# Side-chain edits in a minibinder against a DUF58 domain-containing protein

The binder covers a largely helical surface of a DUF58 domain-containing protein from Methylacidiphilum, where a stretch near the start of the target sequence lies beside its final helix. Aromatic and aliphatic side chains make up much of this surface, with polar and charged ones among and around them. All structures and changes in binding described here are predictions of a computational model, not experimental observations.

Target sequence: MQLKHYVFSKEKIKEAMRLLHRVEWTVKRSSTNLFFGEYRSVFKGKGKEFDQVVAYEFGDDIRDIDWNVTARLGALYRKKFVEERELILTLIVEDSPSLLFGSGTLTKRDAVMEIAGYLSILATGLYHRLCIVYVYPGGHSFIPPVKGRKQILSSMIKLFAMDPPSLWPLKQLTIPWSFLLKTLPRNTVMFWLGDFPSRPICREWIALSSRFEILGFRVEDPWEYALPQKESFLAFDPISGRVVKVDTAHPDIKKRQQKWRLEKDNYWKSLFPGKFSRCSFLLGTPLFPKLMHFLVERSIV

Starting binder sequence: MKKAIKLAKKLIKFAKKQLKEFDFSDDQEKTLKRSIRRLKELLKAAKKMKGSKDKKKRKELIEALVDVMVQIMKVMMDYYDNQ

Co-folded model of the target and the binder:
């Protein structure tokens, strides 16, 4: 499904530009581009692709020897594989209404957009293509792969300008996996950004995780780990349109929260069993240093 | 180990260059100098582990190396935030 024409208000564009500038400044002030000579090694795709043959050197993998060239030239030559192929970085932004709730002034949605922004800016410096799949209740928007600073910044502005999803009527969140399987090649690295509520794993997951390198980026609020003690507070219920009282001291609330967390973590680890296939981001902690720690450690291991 | 050695060398070169080019606070300068010393220790350890099959020690060394990288990043971010 193609992205329809979106009309964004001037105020939405201004807000998106402010976020863009903050994201760019955060990446720039970290000086990551100054001590990484080639950012391409930070992202890994699946498989190796043949590039050319080069002279064999001590310590090279003997399974890479090109026996046809070696026989013809009379000296050992090996296949050289592309270590840093141009990738398609795909951001799957799952914009659930649950991203709007939390303990502070910044929401999980703010963190998701910020992290998507960091990945987008890194893509500009790494000469990769960027694709964005924005998923909301009842639908999705697909921004096709683009390359280059101007085009990537344009895609970021479109993402940042998206309104938060309507809470009513409540509709299903469905990632268009079948469409992505048909549309995107094997050199795609996907970043699935969201809060990952417990739910059944889709039937296609084995095929998807076999075909694409898919990384889970989960945002979390401190209240998911520790509710405020000895507090009752008023919360707005956007479904009913009423203010409700939440009594955090009630034993049933603590039991429900603990059960909910266990189920959420089980789903999370079932999707992403490997340490380097998932990263959790906690609101109130620095997001960009966490992102870079994950990406660099993963690229070296 | 080749990638870890390359990163350690790049981080040492980067941190030394920043110390020459920028006027850091005393605490920031102390942190960067300590990071350089730590990176040199990690680099030496990485060279000794070249060819080693001890996956646990390799992972620990890589994690320590990336921890120092993040410390250097945080110093740079703090420096620019205070300008």
């Amino acid at each position: 499904m193609q992205l329809k024409h979106y009309v964004f208000s001037k105020e939405k564009i201004k807000e998106a530009m402010r976020l863009l500038h903050r994201v760019e400044w955060t990446v720039k002030r970290s000086s990551t581009n100054l001590f990484f000579g080639e950012y391409r090694s930070v992202f890994k795709g699946k498989g190796k692709e043949f590039d050319q043959v080069v002279a064999y050197e001590f310590g090279d993998d003997i399974r890479d020897i090109d026996w046809n060239v070696t026989a013809r030239l009379g000296a050992l030559y090996r296949k050289k594989f592309v270590e840093e192929r141009e990738l398609i970085l795909t951001l799957i932004v799952e914009d659930s209404p649950s991203l709007l709730f939390g303990s502070g002034t910044l929401t999980k949605r703010d963190a998701v957009m910020e992290i998507a922004g960091y990945l987008s800016i890194l893509a500009t410096g790494l000469y990769h293509r960027l694709c964005i799949v924005y998923v909301y209740p009842g639908g999705h928007s697909f921004i096709p792969p683009v390359k280059g600073r101007k085009q990537i910044l344009s895609s970021m502005i479109k993402l940042f300008a998206m309104d938060p999803p309507s809470l009513w009527p409540l509709k299903q969140l469905t990632i268009p996996w079948s469409f992505l399987l048909k549309t995107l090649p094997r050199n795609t690295v996907m970043f699935w950004l969201g809060d990952f509520p417990s739910r059944p794993i889709c039937r296609e997951w084995i095929a998807l995780s076999s075909r694409f390198e898919i990384l889970g980026f989960r945002v979390e609020d401190p209240w998911e780990y520790a509710l405020p003690q000895k507090e009752s507070f008023l919360a707005f219920d956007p479904i009913s349109g009423r203010v409700v009282k939440v009594d955090t001291a009630h034993p049933d609330i603590k039991k429900r929260q603990q059960k909910w967390r266990l189920e959420k973590d089980n789903y999370w680890k079932s999707l992403f069993p490997g340490k380097f296939s998932r990263c959790s981001f906690l609101l109130g902690t620095p997001l960009f240093p966490k992102l870079m720690h994950f990406l660099v450690e993963r690229s070296i291991v | 180990m080749k990638k870890a050695i390359k990163l350690a060398k790049k981080l040492i070169k980067f941190a030394k260059k920043q110390l020459k080019e920028f006027d850091f606070s005393d605490d920031q300068e102390k942190t960067l100098k300590r990071s350089i010393r730590r990176l040199k220790e990690l680099l030496k350890a990485a060279k000794k582990m070249k060819g080693s099959k001890d996956k646990k020690k390799r992972k620990e060394l890589i994690e320590a190396l990336v921890d120092v990288m993040v410390q250097i990043m945080k110093v740079m971010m703090d420096y620019y935030d205070n300008q």

The 83-residue minibinder meets the target with helices 1 and 3. Helix 1 lies against target Phe35 and Ile300, while helix 3 runs from target Val301 past His293 to Trp25. Each candidate is made from, and compared with, the current lead, meaning the best design up to that point.

## The contact faces of helices 1 and 3

The first candidate, L7A+F14L+V70K, ranks far lower than the starting design. Before the edits, binder Leu7 rests on target Ile300, binder Phe14 on target Ser31, Leu34 and Phe35, and binder Val70 on target His293. The model cannot place the edited binder reliably, so its contacts are unknown. Shrinking two nonpolar side chains and putting a charge in place of a third plausibly weakens packing along both helices, but no single edit can be blamed.

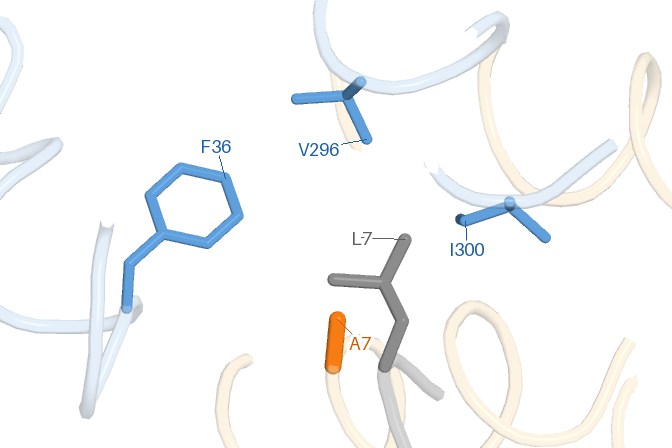
L7A overlaid on the earlier pose, with the old side chain in gray, the new one in orange, and target Phe36, Val296 and Ile300 in blue. Only one of the repeated predictions is pictured each time, with dashes for its possible hydrogen bonds; the text counts only contacts that most of the models share.

For V70F+M73K+M77S, the predicted effect is strongly negative. Binder Met73 normally sits among target Ser30, Thr32, Phe35, Phe288, Pro289 and Met292, and binder Met77 meets target Arg29, Ser30 and Pro289, so both methionines bridge the two stretches of the target. No dependable complex emerges. Burying a lysine in these greasy surroundings is a likely cost, although the short serine or the bulky phenylalanine could also contribute. The starting design stays.

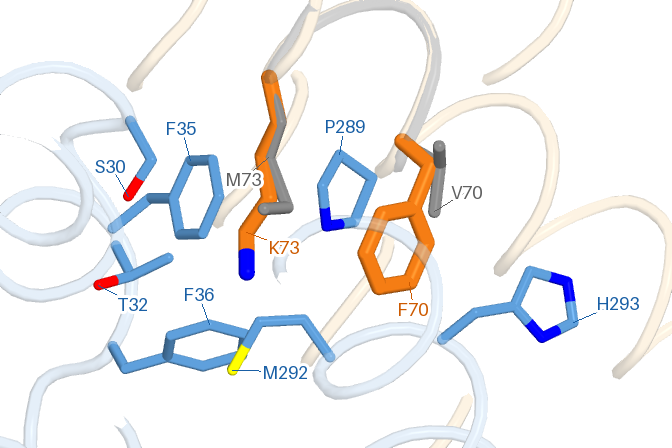
M73K and V70F superimposed on the earlier pose, near target Phe35, Pro289, Met292 and His293.

K10R ranks higher and becomes the current lead. Binder Lys10, on helix 1, only grazes target Phe35 and Glu38. The arginine is similarly peripheral, though it also brushes target Phe36 and Gly37. Its broad guanidinium group keeps the positive charge and offers more ways to donate hydrogen bonds, which may suit this stretch of backbone, but such faint contacts do not establish the cause.

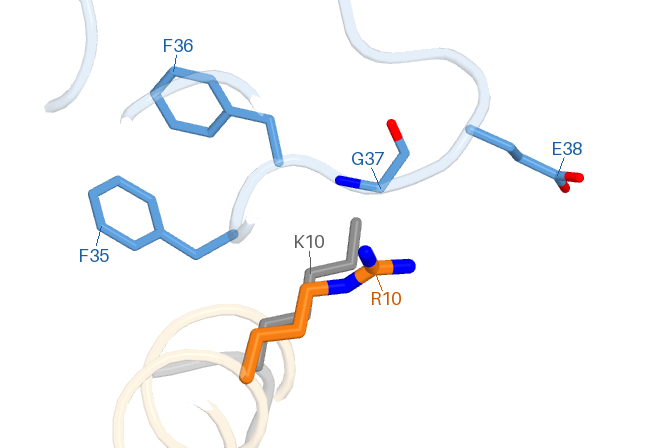
K10R beside target Phe35, Phe36, Gly37 and Glu38.

## The middle of helix 3

With V66N, the binder is much less likely to bind, by the model, and the edit is dropped. Binder Val66 nestles against target His293, Val296 and Glu297, whereas the asparagine variant finds no well-defined position. The side chains are of broadly similar size, so polarity is the likelier problem: an amide enclosed here would give up water, perhaps without finding replacement hydrogen bonds.

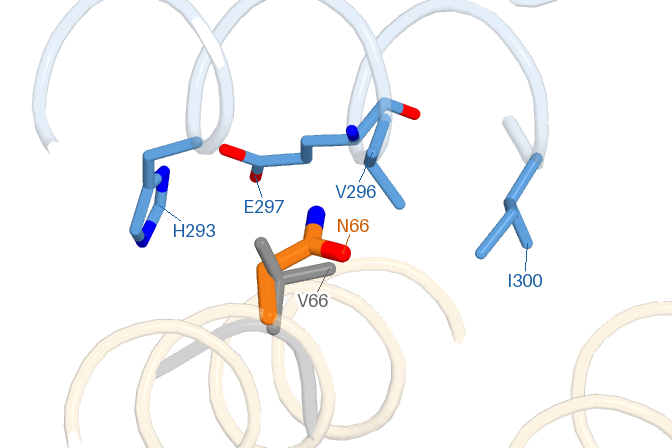
V66N placed on the earlier pose, with target His293, Val296, Glu297 and Ile300.

M69F is computed to be unfavorable, leaving the current lead unchanged. Binder Met69 touches target Phe35, Met292 and Val296 in that design, and the phenylalanine exchanges Met292 for Phe36. Binder Leu7 and Arg10 gain contact with target Phe35, but binder Met73 loses it. Binder Lys3 also loses its hydrogen bond to the backbone of target Ser299, and binder Lys59 approaches the like charge of target Lys275. These scattered changes suggest that the binder shifts to accommodate the rigid ring.

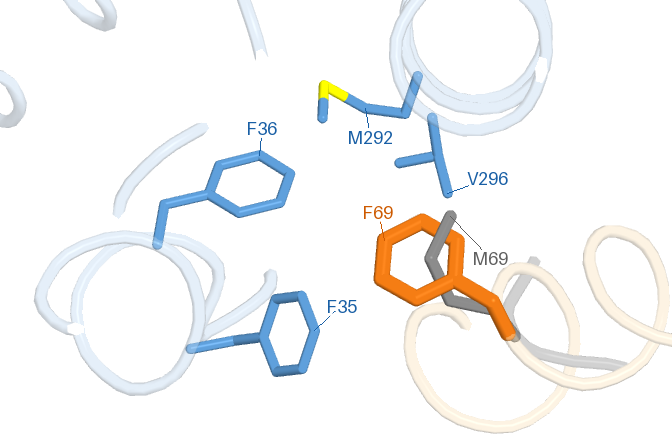
M69F among target Phe35, Phe36, Met292 and Val296.

## Around target Phe35 and Glu297

L7F+L43R+E63K ranks about level with the current lead and is not kept. Binder Phe7 retains the leucine's contact with target Ile300 and adds Val296, while binder position 43, on helix 2, has no lasting target contact in either form. Binder Glu63 sits near the like charge of target Glu297, and the lysine replacing it lies against that residue. Elsewhere, binder Arg10 reaches target Tyr39, but binder Lys3 loses its hydrogen bond and binder Met73 leaves target Phe35. The gains and losses may cancel.

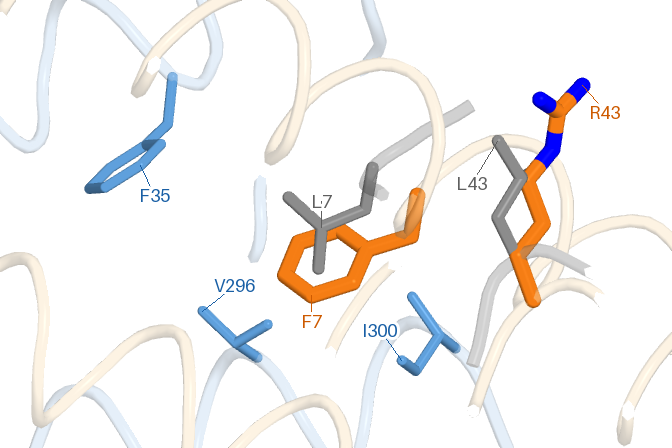
L7F and L43R, shown with target Phe35, Val296 and Ile300.

The predicted effect of L11G is negative, and the leucine stays. Binder Leu11 leans on target Phe35, whereas glycine merely skims Leu34. New contacts appear, including a hydrogen bond from binder Arg10 to the backbone of target Asn33, but binder Leu7, Phe14 and Met69 part from target Ile300, Phe35 and Val296, respectively. Glycine removes nonpolar surface and tends to destabilize helices, and either effect could loosen the neighboring packing.

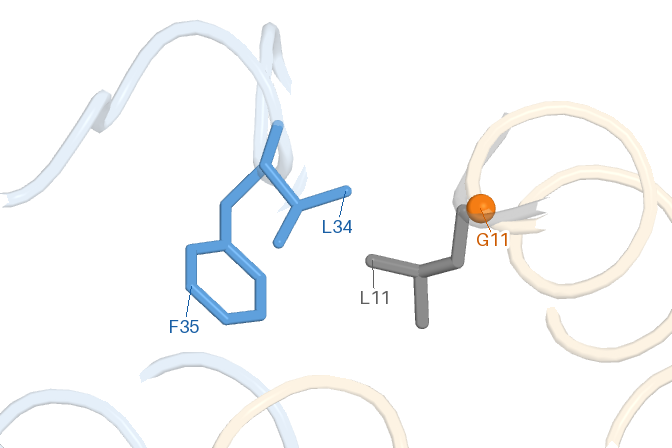
L11G next to target Leu34 and Phe35.

K6Q+E63L+M69K is computed to be highly unfavorable and is discarded. In the current lead, binder Lys6 makes no consistent target contact, binder Glu63 neighbors target Glu297, and binder Met69 lies against target Phe35, Met292 and Val296. The candidate's placement is too uncertain to read. A charge at the nonpolar position 69 is the most plausible cause, although that edit is not tested alone.

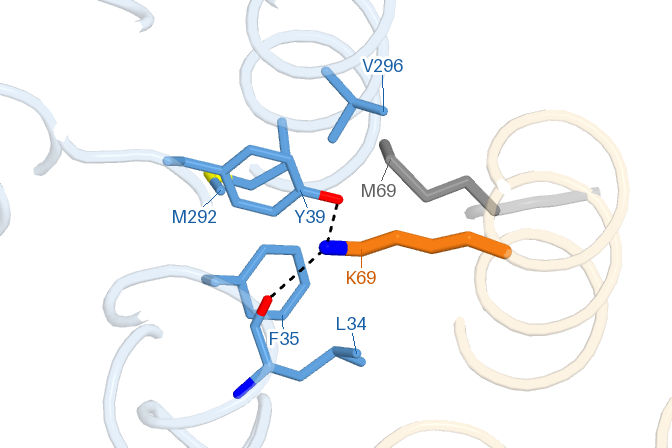
M69K with target Leu34, Phe35, Tyr39, Met292 and Val296.

The candidate R10P+L11V+E63Q ranks far lower, so the current lead again stands. The edits replace binder Arg10 and Leu11, both near target Phe35, and neutralize the binder charge beside target Glu297. The model offers no trustworthy arrangement of the two chains. Proline lacks the backbone hydrogen that a helix needs, and valine favors helices less than leucine does, so distortion of helix 1 is a reasonable but unproven explanation.

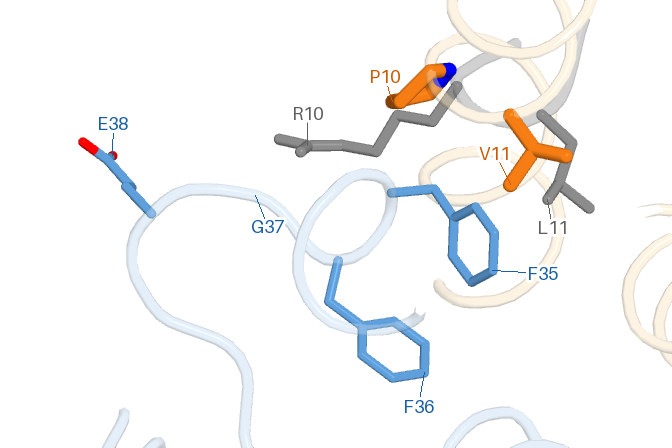
R10P and L11V overlaid on the earlier pose, beside target Phe35, Phe36, Gly37 and Glu38.

K59E+V66A+M69F is more likely to bind, by the model, and all three edits join K10R in the current lead. Binder Glu59 rests on target Phe276, where the lysine has no steady contact. Binder Ala66 keeps the valine's partners, target His293, Val296 and Glu297, and binder Phe69 reaches target Phe36 while retaining Phe35, Met292 and Val296. Binder Leu7 and Arg10 settle against target Phe35, and the arginine hydrogen bonds to its backbone. In exchange, binder Lys3 loses its bond to target Ser299, and binder Phe14 leaves target Ser31 and Leu34.

Since M69F alone ranks lower, one or both of its companions make the difference. The smaller alanine may give the ring room, and the glutamate may remove the repulsion from target Lys275 seen with M69F alone. Neither edit is isolated, and whether the ring itself helps remains open.

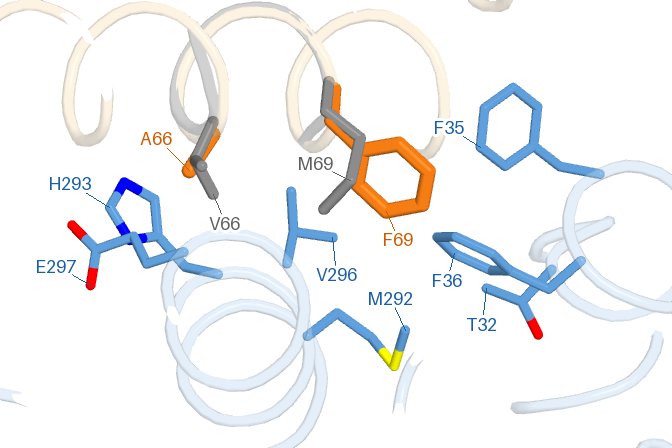
M69F and V66A, with the old binder overlaid on the new pose, among target Phe35, Phe36, Met292, His293, Val296 and Glu297.

## The ends of the interface

Y80H is computed to be neutral and is not carried forward. Near the end of helix 3, histidine meets target Trp25 and Arg29 just as tyrosine does, and binder Phe14 regains target Leu34. Either flat ring seems able to serve against the indole and arginine side chains here.

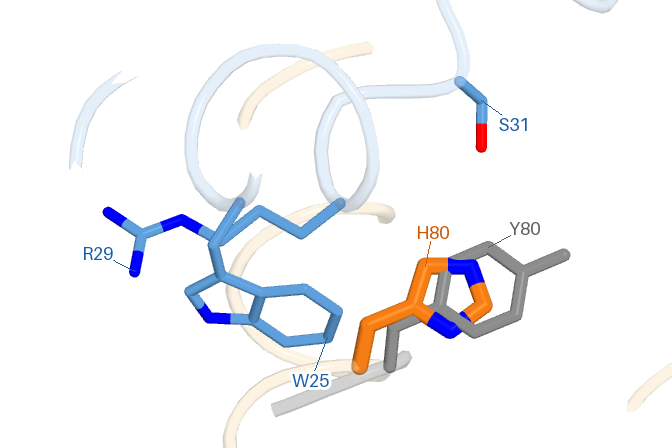
Y80H near target Trp25, Arg29 and Ser31.

L7F on its own leaves the ranking essentially unchanged, so the leucine remains. Binder Leu7 now touches target Phe35 and Ile300. Phenylalanine keeps both and adds Val296, while binder Phe14 again recovers target Leu34. As in the earlier candidate containing L7F, the ring appears to fit, but its wider reach brings no predicted advantage.

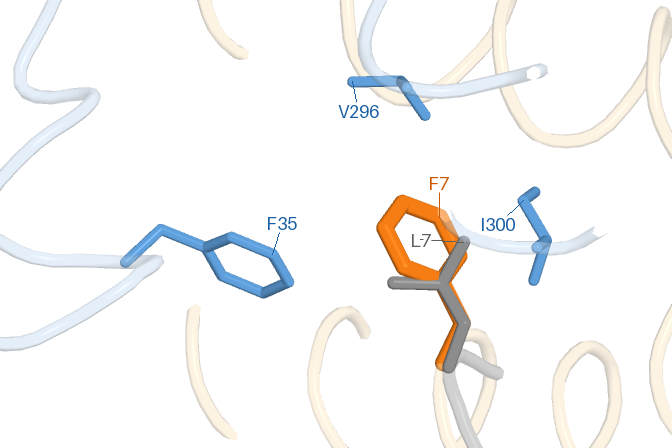
L7F with target Phe35, Val296 and Ile300.

I62L has a large negative predicted effect and is set aside. Binder Ile62, early in helix 3, fits among target Phe276, Glu297, Ile300 and Val301. With leucine, the model no longer settles on a credible complex. The two residues have the same size and similar hydrophobicity but branch at different carbons, which suggests that this site depends on shape.

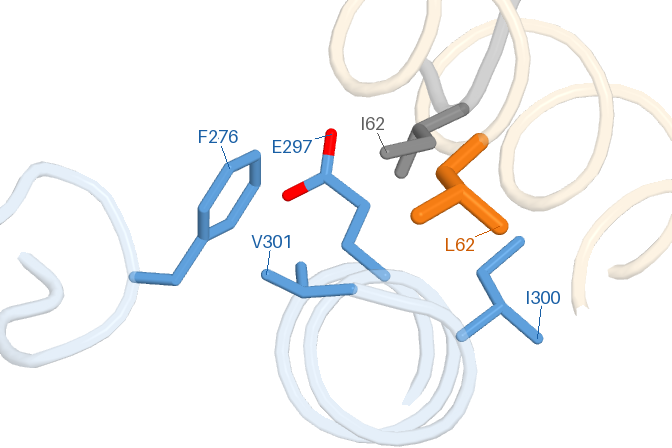
I62L superimposed on the earlier pose, with target Phe276, Glu297, Ile300 and Val301.

With K6R, the binder is about as likely to bind as before, by the model, and the edit is not adopted. Neither side chain at this helix 1 position holds a contact with the target. Binder Arg10 loses its hydrogen bond to the backbone of target Phe35, so that bond is probably not decisive.

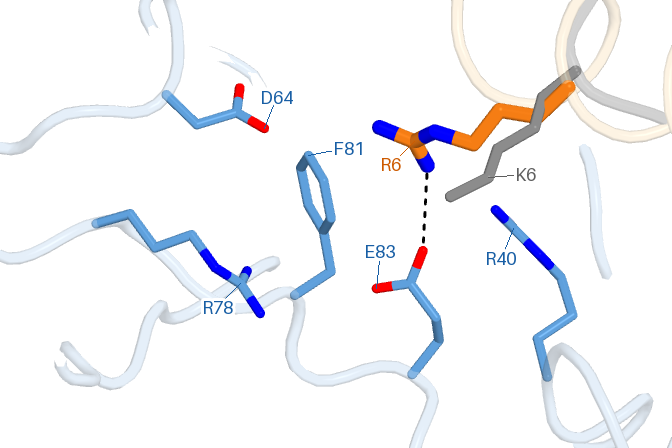
K6R shown with target Arg40, Asp64, Arg78, Phe81 and Glu83.

## The whole interface

The best design overall carries K10R+K59E+V66A+M69F. It ranks far higher than the start, and its interface is predicted with confidence.

Final binder sequence: MKKAIKLAKRLIKFAKKQLKEFDFSDDQEKTLKRSIRRLKELLKAAKKMKGSKDKKKREELIEALADVFVQIMKVMMDYYDNQ

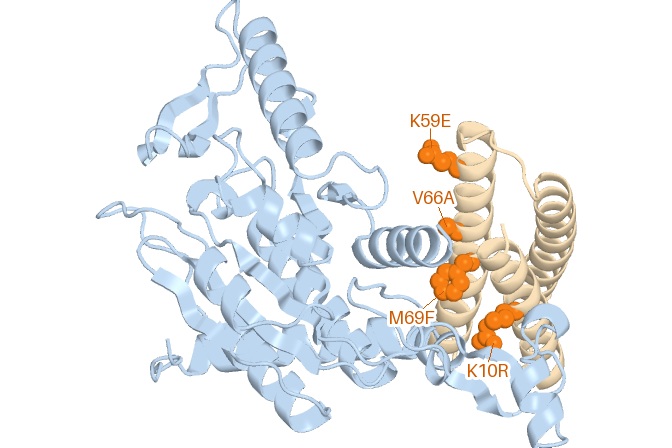
The final complex, with the target in pale blue, the binder in pale orange, and the side chains from K10R+K59E+V66A+M69F as orange spheres.

The predictions favor a closely fitted nonpolar face covering target Phe35, Met292, Val296 and Ile300. On binder helix 3, this means isoleucine at 62, a small nonpolar residue at 66 and a large one at 69, with phenylalanine favored only in the company of Ala66 and Glu59. Binder Val70, Met73 and Met77 continue this face, though they are edited only in combinations. Binder position 80 accepts tyrosine or histidine. Binder Asp67 hydrogen bonds to target His293 and binder Asp81 forms a salt bridge with target Arg29, but neither is tested.

On binder helix 1, the predictions favor arginine at 10 and leucine at 11, and they accept leucine or phenylalanine at 7, with Phe14 retained against target Phe35. They weigh against polar or charged residues within the nonpolar face, against glycine and probably proline in the contacting part of helix 1, and against altering the branching at binder position 62.